# Design review: a minibinder against a DUF59 domain-containing protein

The starting design was a helical minibinder of 79 residues, modelled against a largely helical surface of a DUF59 domain-containing protein from Nitrososphaerota.

Starting design: SPRAKGFRFMIRIQFELHKIDMGESEEEVMREVRRMIAEFVEQNPDEVLDYVEEYLREEGLEEVVEIVREERARKRRRQ

Target: MDKEKVLDQIWENLSYVIDPEVGVSILDLNLVQKLELSDDGTVNIEVRMTTPACPAMLAYQLANDVVEALKKVPEVKKINFKLLDHYMADQINEAIKESLEEKPA

The predicted pose of the binder on its target:
């Protein structure tokens, strides 16, 4: 795989993910804290919340939008997602992990 | 897991309630919320429902917690 080209596509897709509280791309807000692509197509991504106390519905929506953006990249085979800095991060991360186990990339 | 299942259901309730903020009829939204809760209570064990109540309280949705408790009591009376 051409990792540089795939990473460019990943970043482009992530640029369209909007923070629902602010209405601005999560890239413009520097919310992506880690993005790693392995040769086997595994992505490790960590995303921070701008508003740690925002309603759980909005944080879950953001997490799901990130995962769906990554799924659109054919070379991405597995996604390890972690939401940082939210009061329900553990529950959101567990729910996202279970969702990915049901419908992988 | 019961914890994740309860959480996802609480999220579904929040999405439905948000329709009121988008201008949909409160009466119609609450009718659907009650239907969703009745169905979910019927199909899930107490462990999952305990998490649903916990998460709803954490989100400040006490009116919805009472609906869940009402449906759980109704289920117990049928058994």
């Amino acid at each position: 795989m051409d990792k540089e080209k795939v990473l460019d596509q990943i970043w482009e897709n992530l640029s369209y993910v909007i923070d629902p509280e602010v209405g601005v791309s999560i890239l413009d807000l520097n919310l992506v804290q880690k993005l790693e692509l392995s040769d086997d197509g595994t992505v490790n991504i960590e995303v921070r919340m701008t508003t740690p106390a925002c309603p759980a519905m909005l944080a879950y929506q953001l997490a799901n939008d990130v995962v769906e953006a990554l799924k659109k990249v054919p070379e991405v085979k597995k996604i390890n997602f972690k939401l940082l800095d939210h009061y329900m991060a553990d529950q959101i991360n567990e729910a996202i992990k279970e969702s990915l186990e049901e419908k992988p990339a | 897991s019961p914890r994740a299942k309860g959480f996802r259901f609480m999220i579904r309730i929040q999405f439905e309630l948000h329709k009121i903020d988008m201008g949909e009829s409160e009466e119609e939204v609450m009718r659907e919320v009650r239907r969703m809760i009745a169905e979910f209570v019927e199909q899930n064990p107490d462990e999952v429902l305990d998490y649903v109540e916990e998460y709803l309280r954490e989100e400040g949705l006490e009116e919805v917690v009472e609906i869940v408790r009402e449906e759980r009591a109704r289920k117990r009376r049928r058994q």

All structures and changes in binding described here were predicted by computer, not measured in the lab.

The binder's helix 1 supplied most of the interface. At its centre, F7 lay among target A56, Y60, M88, Q91, I92 and A95, with I11 alongside on target A56 and Y60. Near the binder's N-terminus, S1, R3, A4 and R8 met an acidic patch formed by target E94 and E98. Farther along, Q14, F15 and H18 gathered around target M57. From the binder's helix 3, Y55 rested on target M88 and Q91, and E59 hydrogen-bonded to target Y87.

Each mutant was built on the current lead, meaning the best design up to that point, and compared with it.

## 1. R12E+E58M

The double mutant R12E+E58M ranked better than the starting design and became the current lead. Position 12 in helix 1 had no stable contact with the target as either arginine or glutamate. In helix 3, E58 had only grazed target M88, whereas M58 settled against it, and binder E59 gained contact with target A56. Giving a target methionine a nonpolar neighbour is a plausible source of the gain, although neither mutation was tested alone.

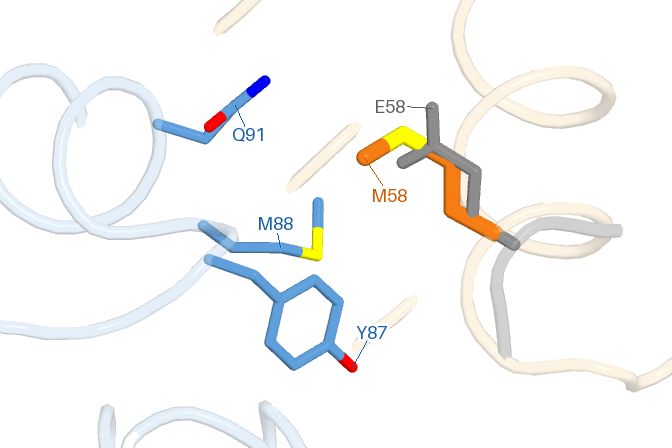
E58M near target Y87, M88 and Q91, with the old side chain in gray, the new one in orange and target residues in blue. Each close-up shows one of several predicted models, with close polar atoms joined by dashes; the text counts only contacts that most of the models share.

## 2. F7M+Q14H

With F7M+Q14H, predicted affinity decreased sharply, and neither mutation was kept. M7 still reached target M88, Q91, I92 and A95, but lost the phenylalanine's contacts with target A56 and Y60. H14 stayed against target M57 without the hydrogen bond that glutamine had made to its backbone. Helix 1 thus gave up both broad aromatic packing and a polar anchor, and either loss could have mattered.

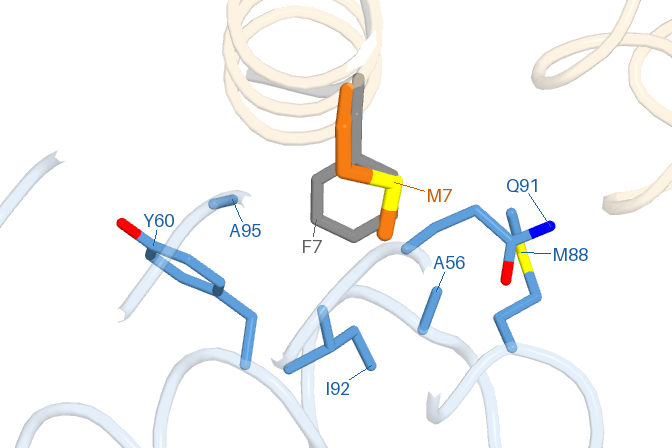
F7M among target A56, Y60, M88, Q91, I92 and A95.

## 3. H18S

H18S came out ahead in the prediction and was carried forward. The histidine in helix 1 had leaned on target M57, which the smaller serine hardly reached, while binder I11 picked up a contact with that same methionine. Removing a bulky polar ring at the edge may have allowed a better fit between nonpolar side chains nearer the centre.

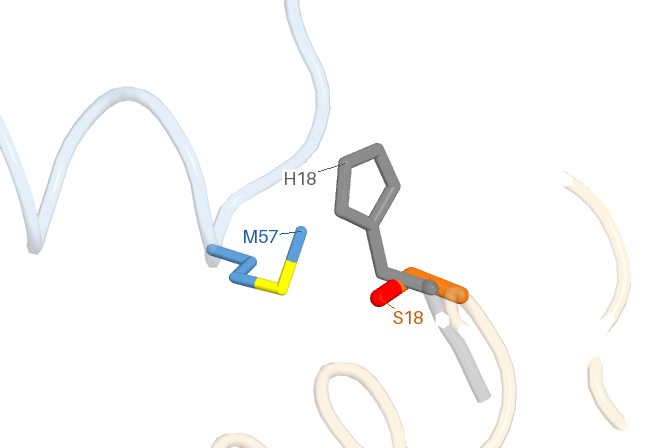
H18S beside target M57.

## 4. A4T

A4T produced a far better predicted binder, which took over as the current lead. In the preceding lead, this helix 1 alanine had touched only target E98. Threonine kept that contact, added a hydrogen bond to it and also reached target A95. One turn along, binder R8 gained hydrogen bonds to target S99 and the backbone of target A95. Threonine probably suited this mixed site because it offers a hydroxyl for the carboxylate and a methyl group for the nearby alanine.

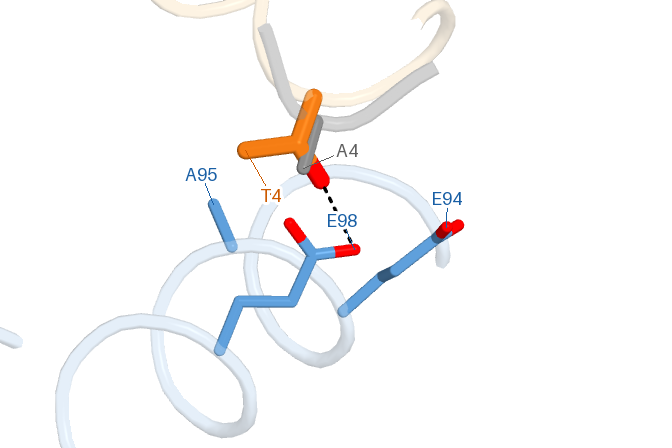
A4T with target E94, A95 and E98.

## 5. T4D

T4D was far inferior by the score, so the threonine stayed. Aspartate still lay against target A95 and E98, but it put a negative charge beside that glutamate in place of a hydrogen bond. Binder S1 lost its backbone hydrogen bond to target E98, and binder R8 its bond to target S99. Helix 3 contacts also shifted: M58 reached target Y87, and E59 traded packing against target Y87 for target A56. Charge repulsion was the likeliest cause of the decline.

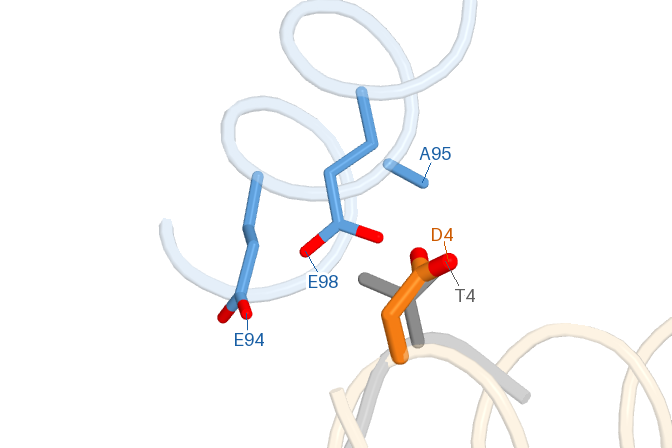
T4D with target E94, A95 and E98.

## 6. E59Q

The E59Q mutant ranked worse than the current lead and was set aside. In the lead, this helix 3 glutamate hydrogen-bonded to the backbone of target A56 and to target Y87, and also rested against that tyrosine. Glutamine retained only the bond to the tyrosine, and binder R8 lost its bond to target S99. A carboxylate can accept hydrogen bonds at two oxygens, which may explain why it bridged both partners when the amide did not.

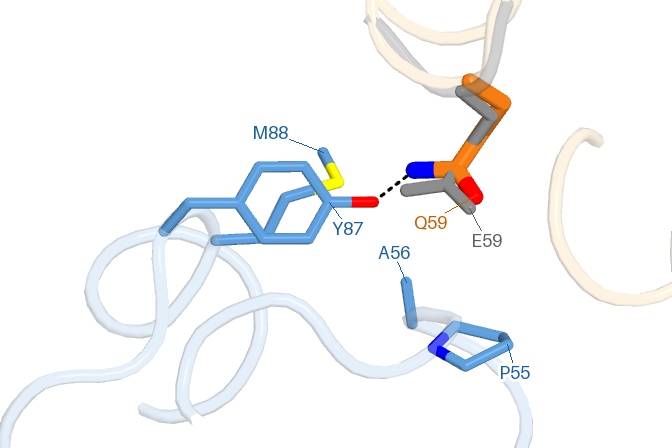
E59Q near target P55, A56, Y87 and M88.

## 7. Q14E

Q14E left predicted affinity essentially unchanged and was not adopted. Like glutamine, glutamate at this helix 1 position lay against target M57 and hydrogen-bonded to its backbone. The two side chains have similar reach and both carry an acceptor oxygen, which apparently counted for more here than charge.

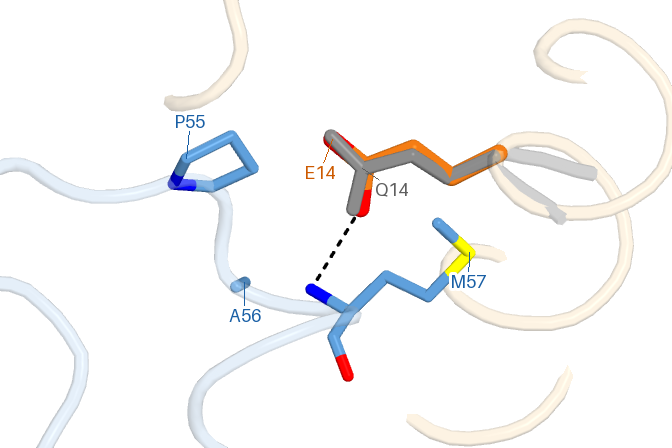
Q14E near target P55, A56 and M57.

## 8. K75R

K75R came out about level with the current lead, which kept its lysine. Neither side chain made a lasting contact with the target from this position in helix 4. Exchanging one positive residue for another away from the interface would be expected to matter little.

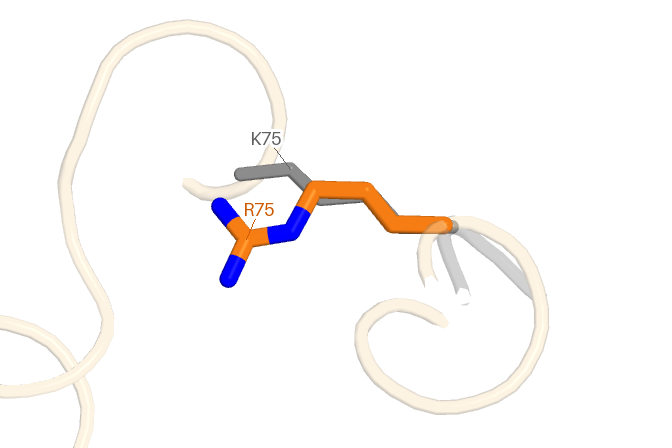
K75R, with no target residue close enough to be drawn.

## 9. R3K+Y55L

Together, R3K+Y55L gave a poorer predicted binder, and both mutations were dropped. R3 in helix 1 had formed a salt bridge with target E94, but lysine found no stable partner despite its equal charge. In helix 3, leucine only brushed target M88 and Q91, where the tyrosine had rested. Binder S1 also lost its hydrogen bond to target E94, while binder E59 gained contact with target M88. The cost could have come from the acidic patch, the missing ring or both.

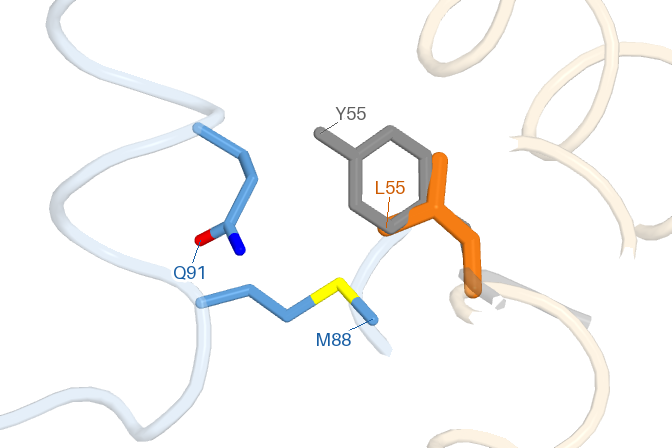
Y55L beside target M88 and Q91.

## 10. R8W

R8W fell far behind in the prediction, and the arginine was retained. From helix 1, R8 had donated hydrogen bonds to target S99 and the backbone of target A95. Tryptophan made neither, lying instead against target Y60 and A95, and binder I11 lost its contact with target Y60. The large ring seems to have sacrificed polar bonds while competing for a surface that the binder already covered.

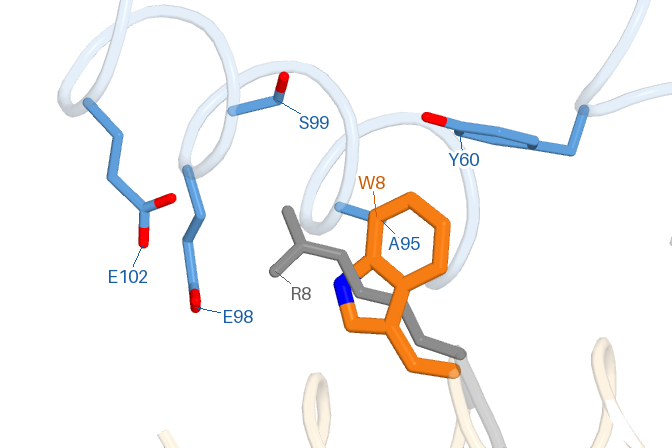
R8W with target Y60, A95, E98, S99 and E102.

## 11. I11Y

Predicted affinity decreased greatly with I11Y, leaving the current lead in place. Isoleucine had fitted against target A56, M57 and Y60 from the middle of helix 1. Tyrosine kept the latter two and extended to target Q61, but lost target A56. Its long ring and polar tip were probably a poor match for a site that a compact, branched side chain had filled.

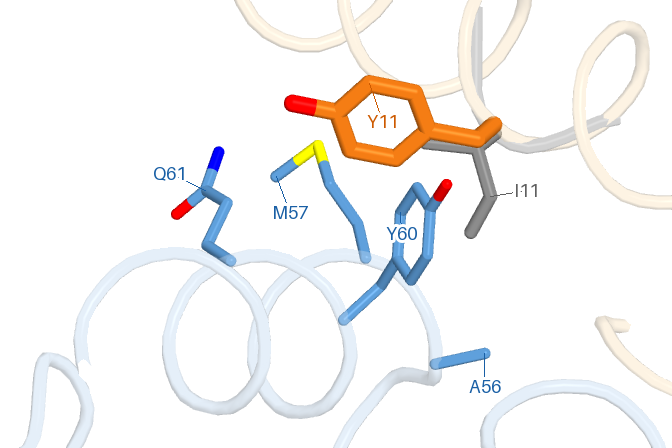
I11Y among target A56, M57, Y60 and Q61.

## 12. Y55W+E59Q

The helix 3 pair Y55W+E59Q ranked far worse and was discarded. W55 contacted target M88 and Q91 as tyrosine had, while Q59 again kept only its hydrogen bond to target Y87. Elsewhere, binder S1 and R8 lost their respective bonds to target E94 and S99, and binder M10 came away from target M88, although binder R3 gained a bond to target Q91. Since E59Q alone had cost less on the same lead, tryptophan appeared to add a penalty, perhaps because its bulk disturbed the seating of helix 1.

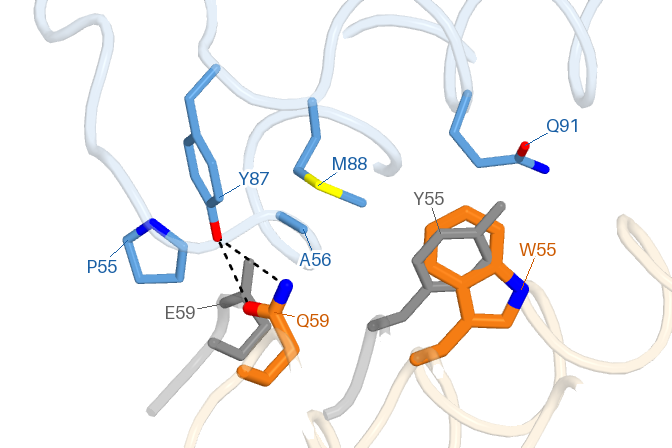
Y55W+E59Q near target P55, A56, Y87, M88 and Q91.

## 13. S1T

By the score, S1T was inferior to the current lead, so serine remained. In the binder's N-terminal loop, S1 had hydrogen-bonded to both target E94 and E98. Threonine kept the side-chain and backbone bonds to target E98 and pressed against it, but no longer bonded to target E94. Binder R8 also lost its bond to target S99. The extra methyl group may have kept the hydroxyl from serving both glutamates.

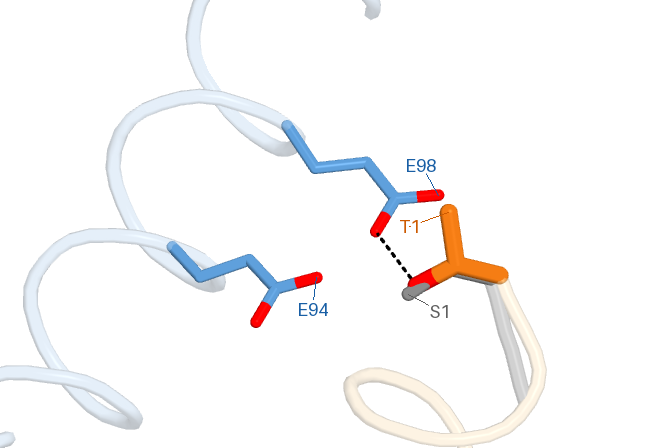
S1T beside target E94 and E98.

## 14. I11R

I11R made a much poorer predicted binder and went no further. The prediction could not place this mutant on the target reliably, so there were no new contacts to interpret. Isoleucine had covered target A56, M57 and Y60, and a long, charged side chain would plausibly be costly to bury against that largely nonpolar patch.

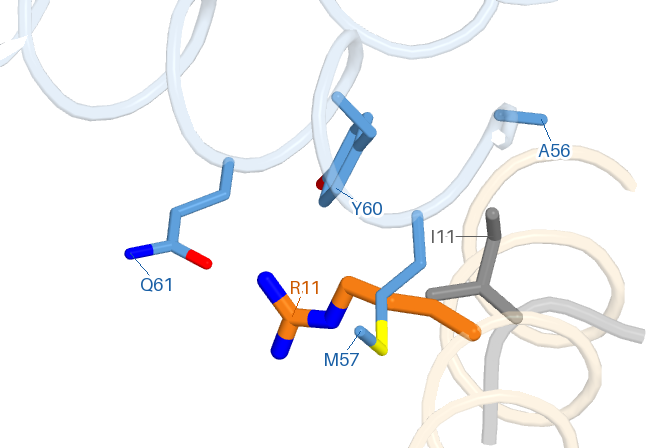
I11R with target A56, M57, Y60 and Q61.

## 15. F15M

The F15M mutant ranked about the same as the current lead, and phenylalanine was left in place. Both side chains reached from helix 1 to lie against target M57. An aromatic ring therefore seemed dispensable here, with a flexible nonpolar chain doing a similar job.

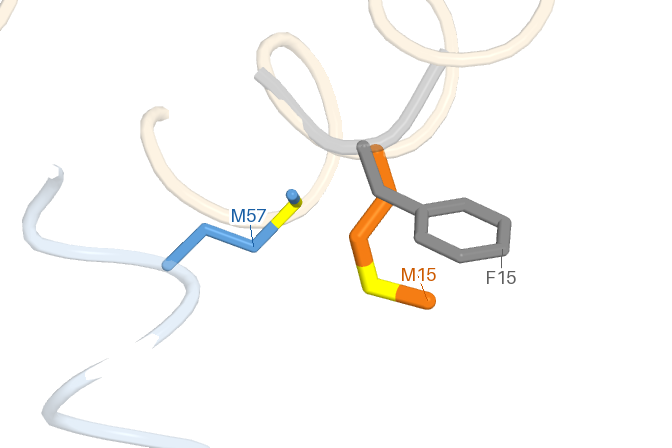
F15M beside target M57.

## 16. I11L+F15W

I11L+F15W came out behind in the prediction and was not carried forward. Leucine touched target A56, M57 and Y60 as isoleucine had, and tryptophan stayed on target M57, so their own contacts did not explain the result. Elsewhere in helix 1, F7 lost target Y60 and R8 lost its bond to target S99. Altered branching at position 11 or added bulk at position 15 may have nudged the helix, but the two effects could not be separated.

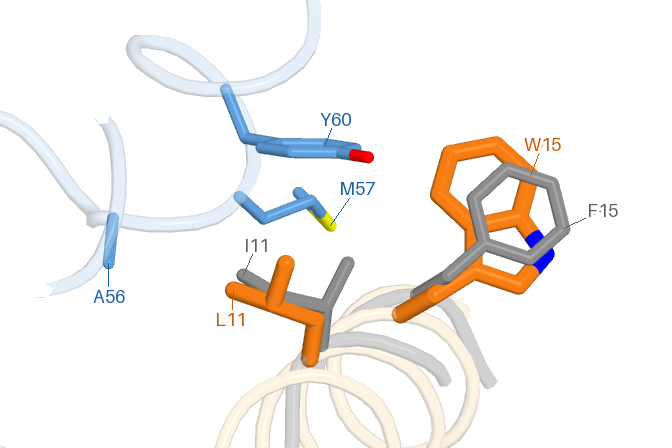
I11L+F15W near target A56, M57 and Y60.

## The final design and what the target wants

The best design overall was R12E+E58M+H18S+A4T, reached with the fourth mutant. It ranked far better than the starting design, and its interface was predicted with confidence.

Final design: SPRTKGFRFMIEIQFELSKIDMGESEEEVMREVRRMIAEFVEQNPDEVLDYVEEYLRMEGLEEVVEIVREERARKRRRQ

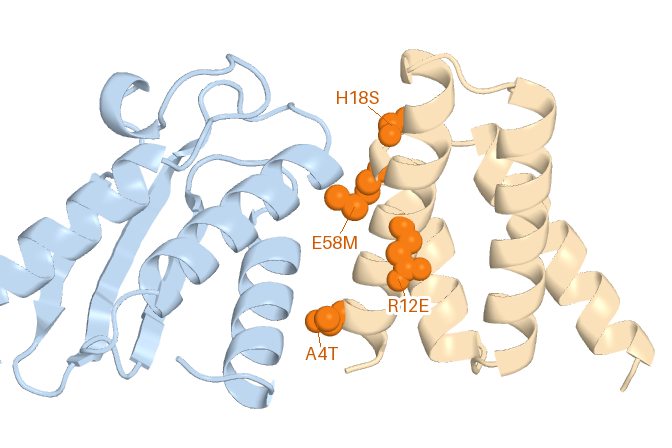
The whole final complex, with the target in pale blue, the binder in pale orange and the side chains that differ from the start as orange spheres.

The predictions favored a nonpolar centre on helix 1, with F7 spanning target Y60, M88, Q91, I92 and A95, and a compact I11 covering target A56, M57 and Y60. The edge around target M57 was more tolerant. It accepted glutamine or glutamate at binder position 14 and phenylalanine or methionine at 15, and preferred a small serine to histidine at 18.

Around target E94, E98 and S99, the predictions favored hydrogen-bond donors and positive charge, supplied by binder S1, R3, T4 and R8. Threonine at position 4 gave the largest single gain. Every later mutant seen to lose the bond between binder R8 and target S99 ranked lower, though always with other changes as well. On helix 3, the favored arrangement placed aromatic Y55 and nonpolar M58 against target M88, with the E59 carboxylate linking target Y87 to the backbone of target A56.

The clearest things to avoid, by prediction, were a negative charge at binder position 4, tryptophan at 8, and tyrosine or arginine at 11. Even the conservative S1T and E59Q lowered predicted affinity, suggesting that a polar side chain bridging two target residues is worth preserving exactly.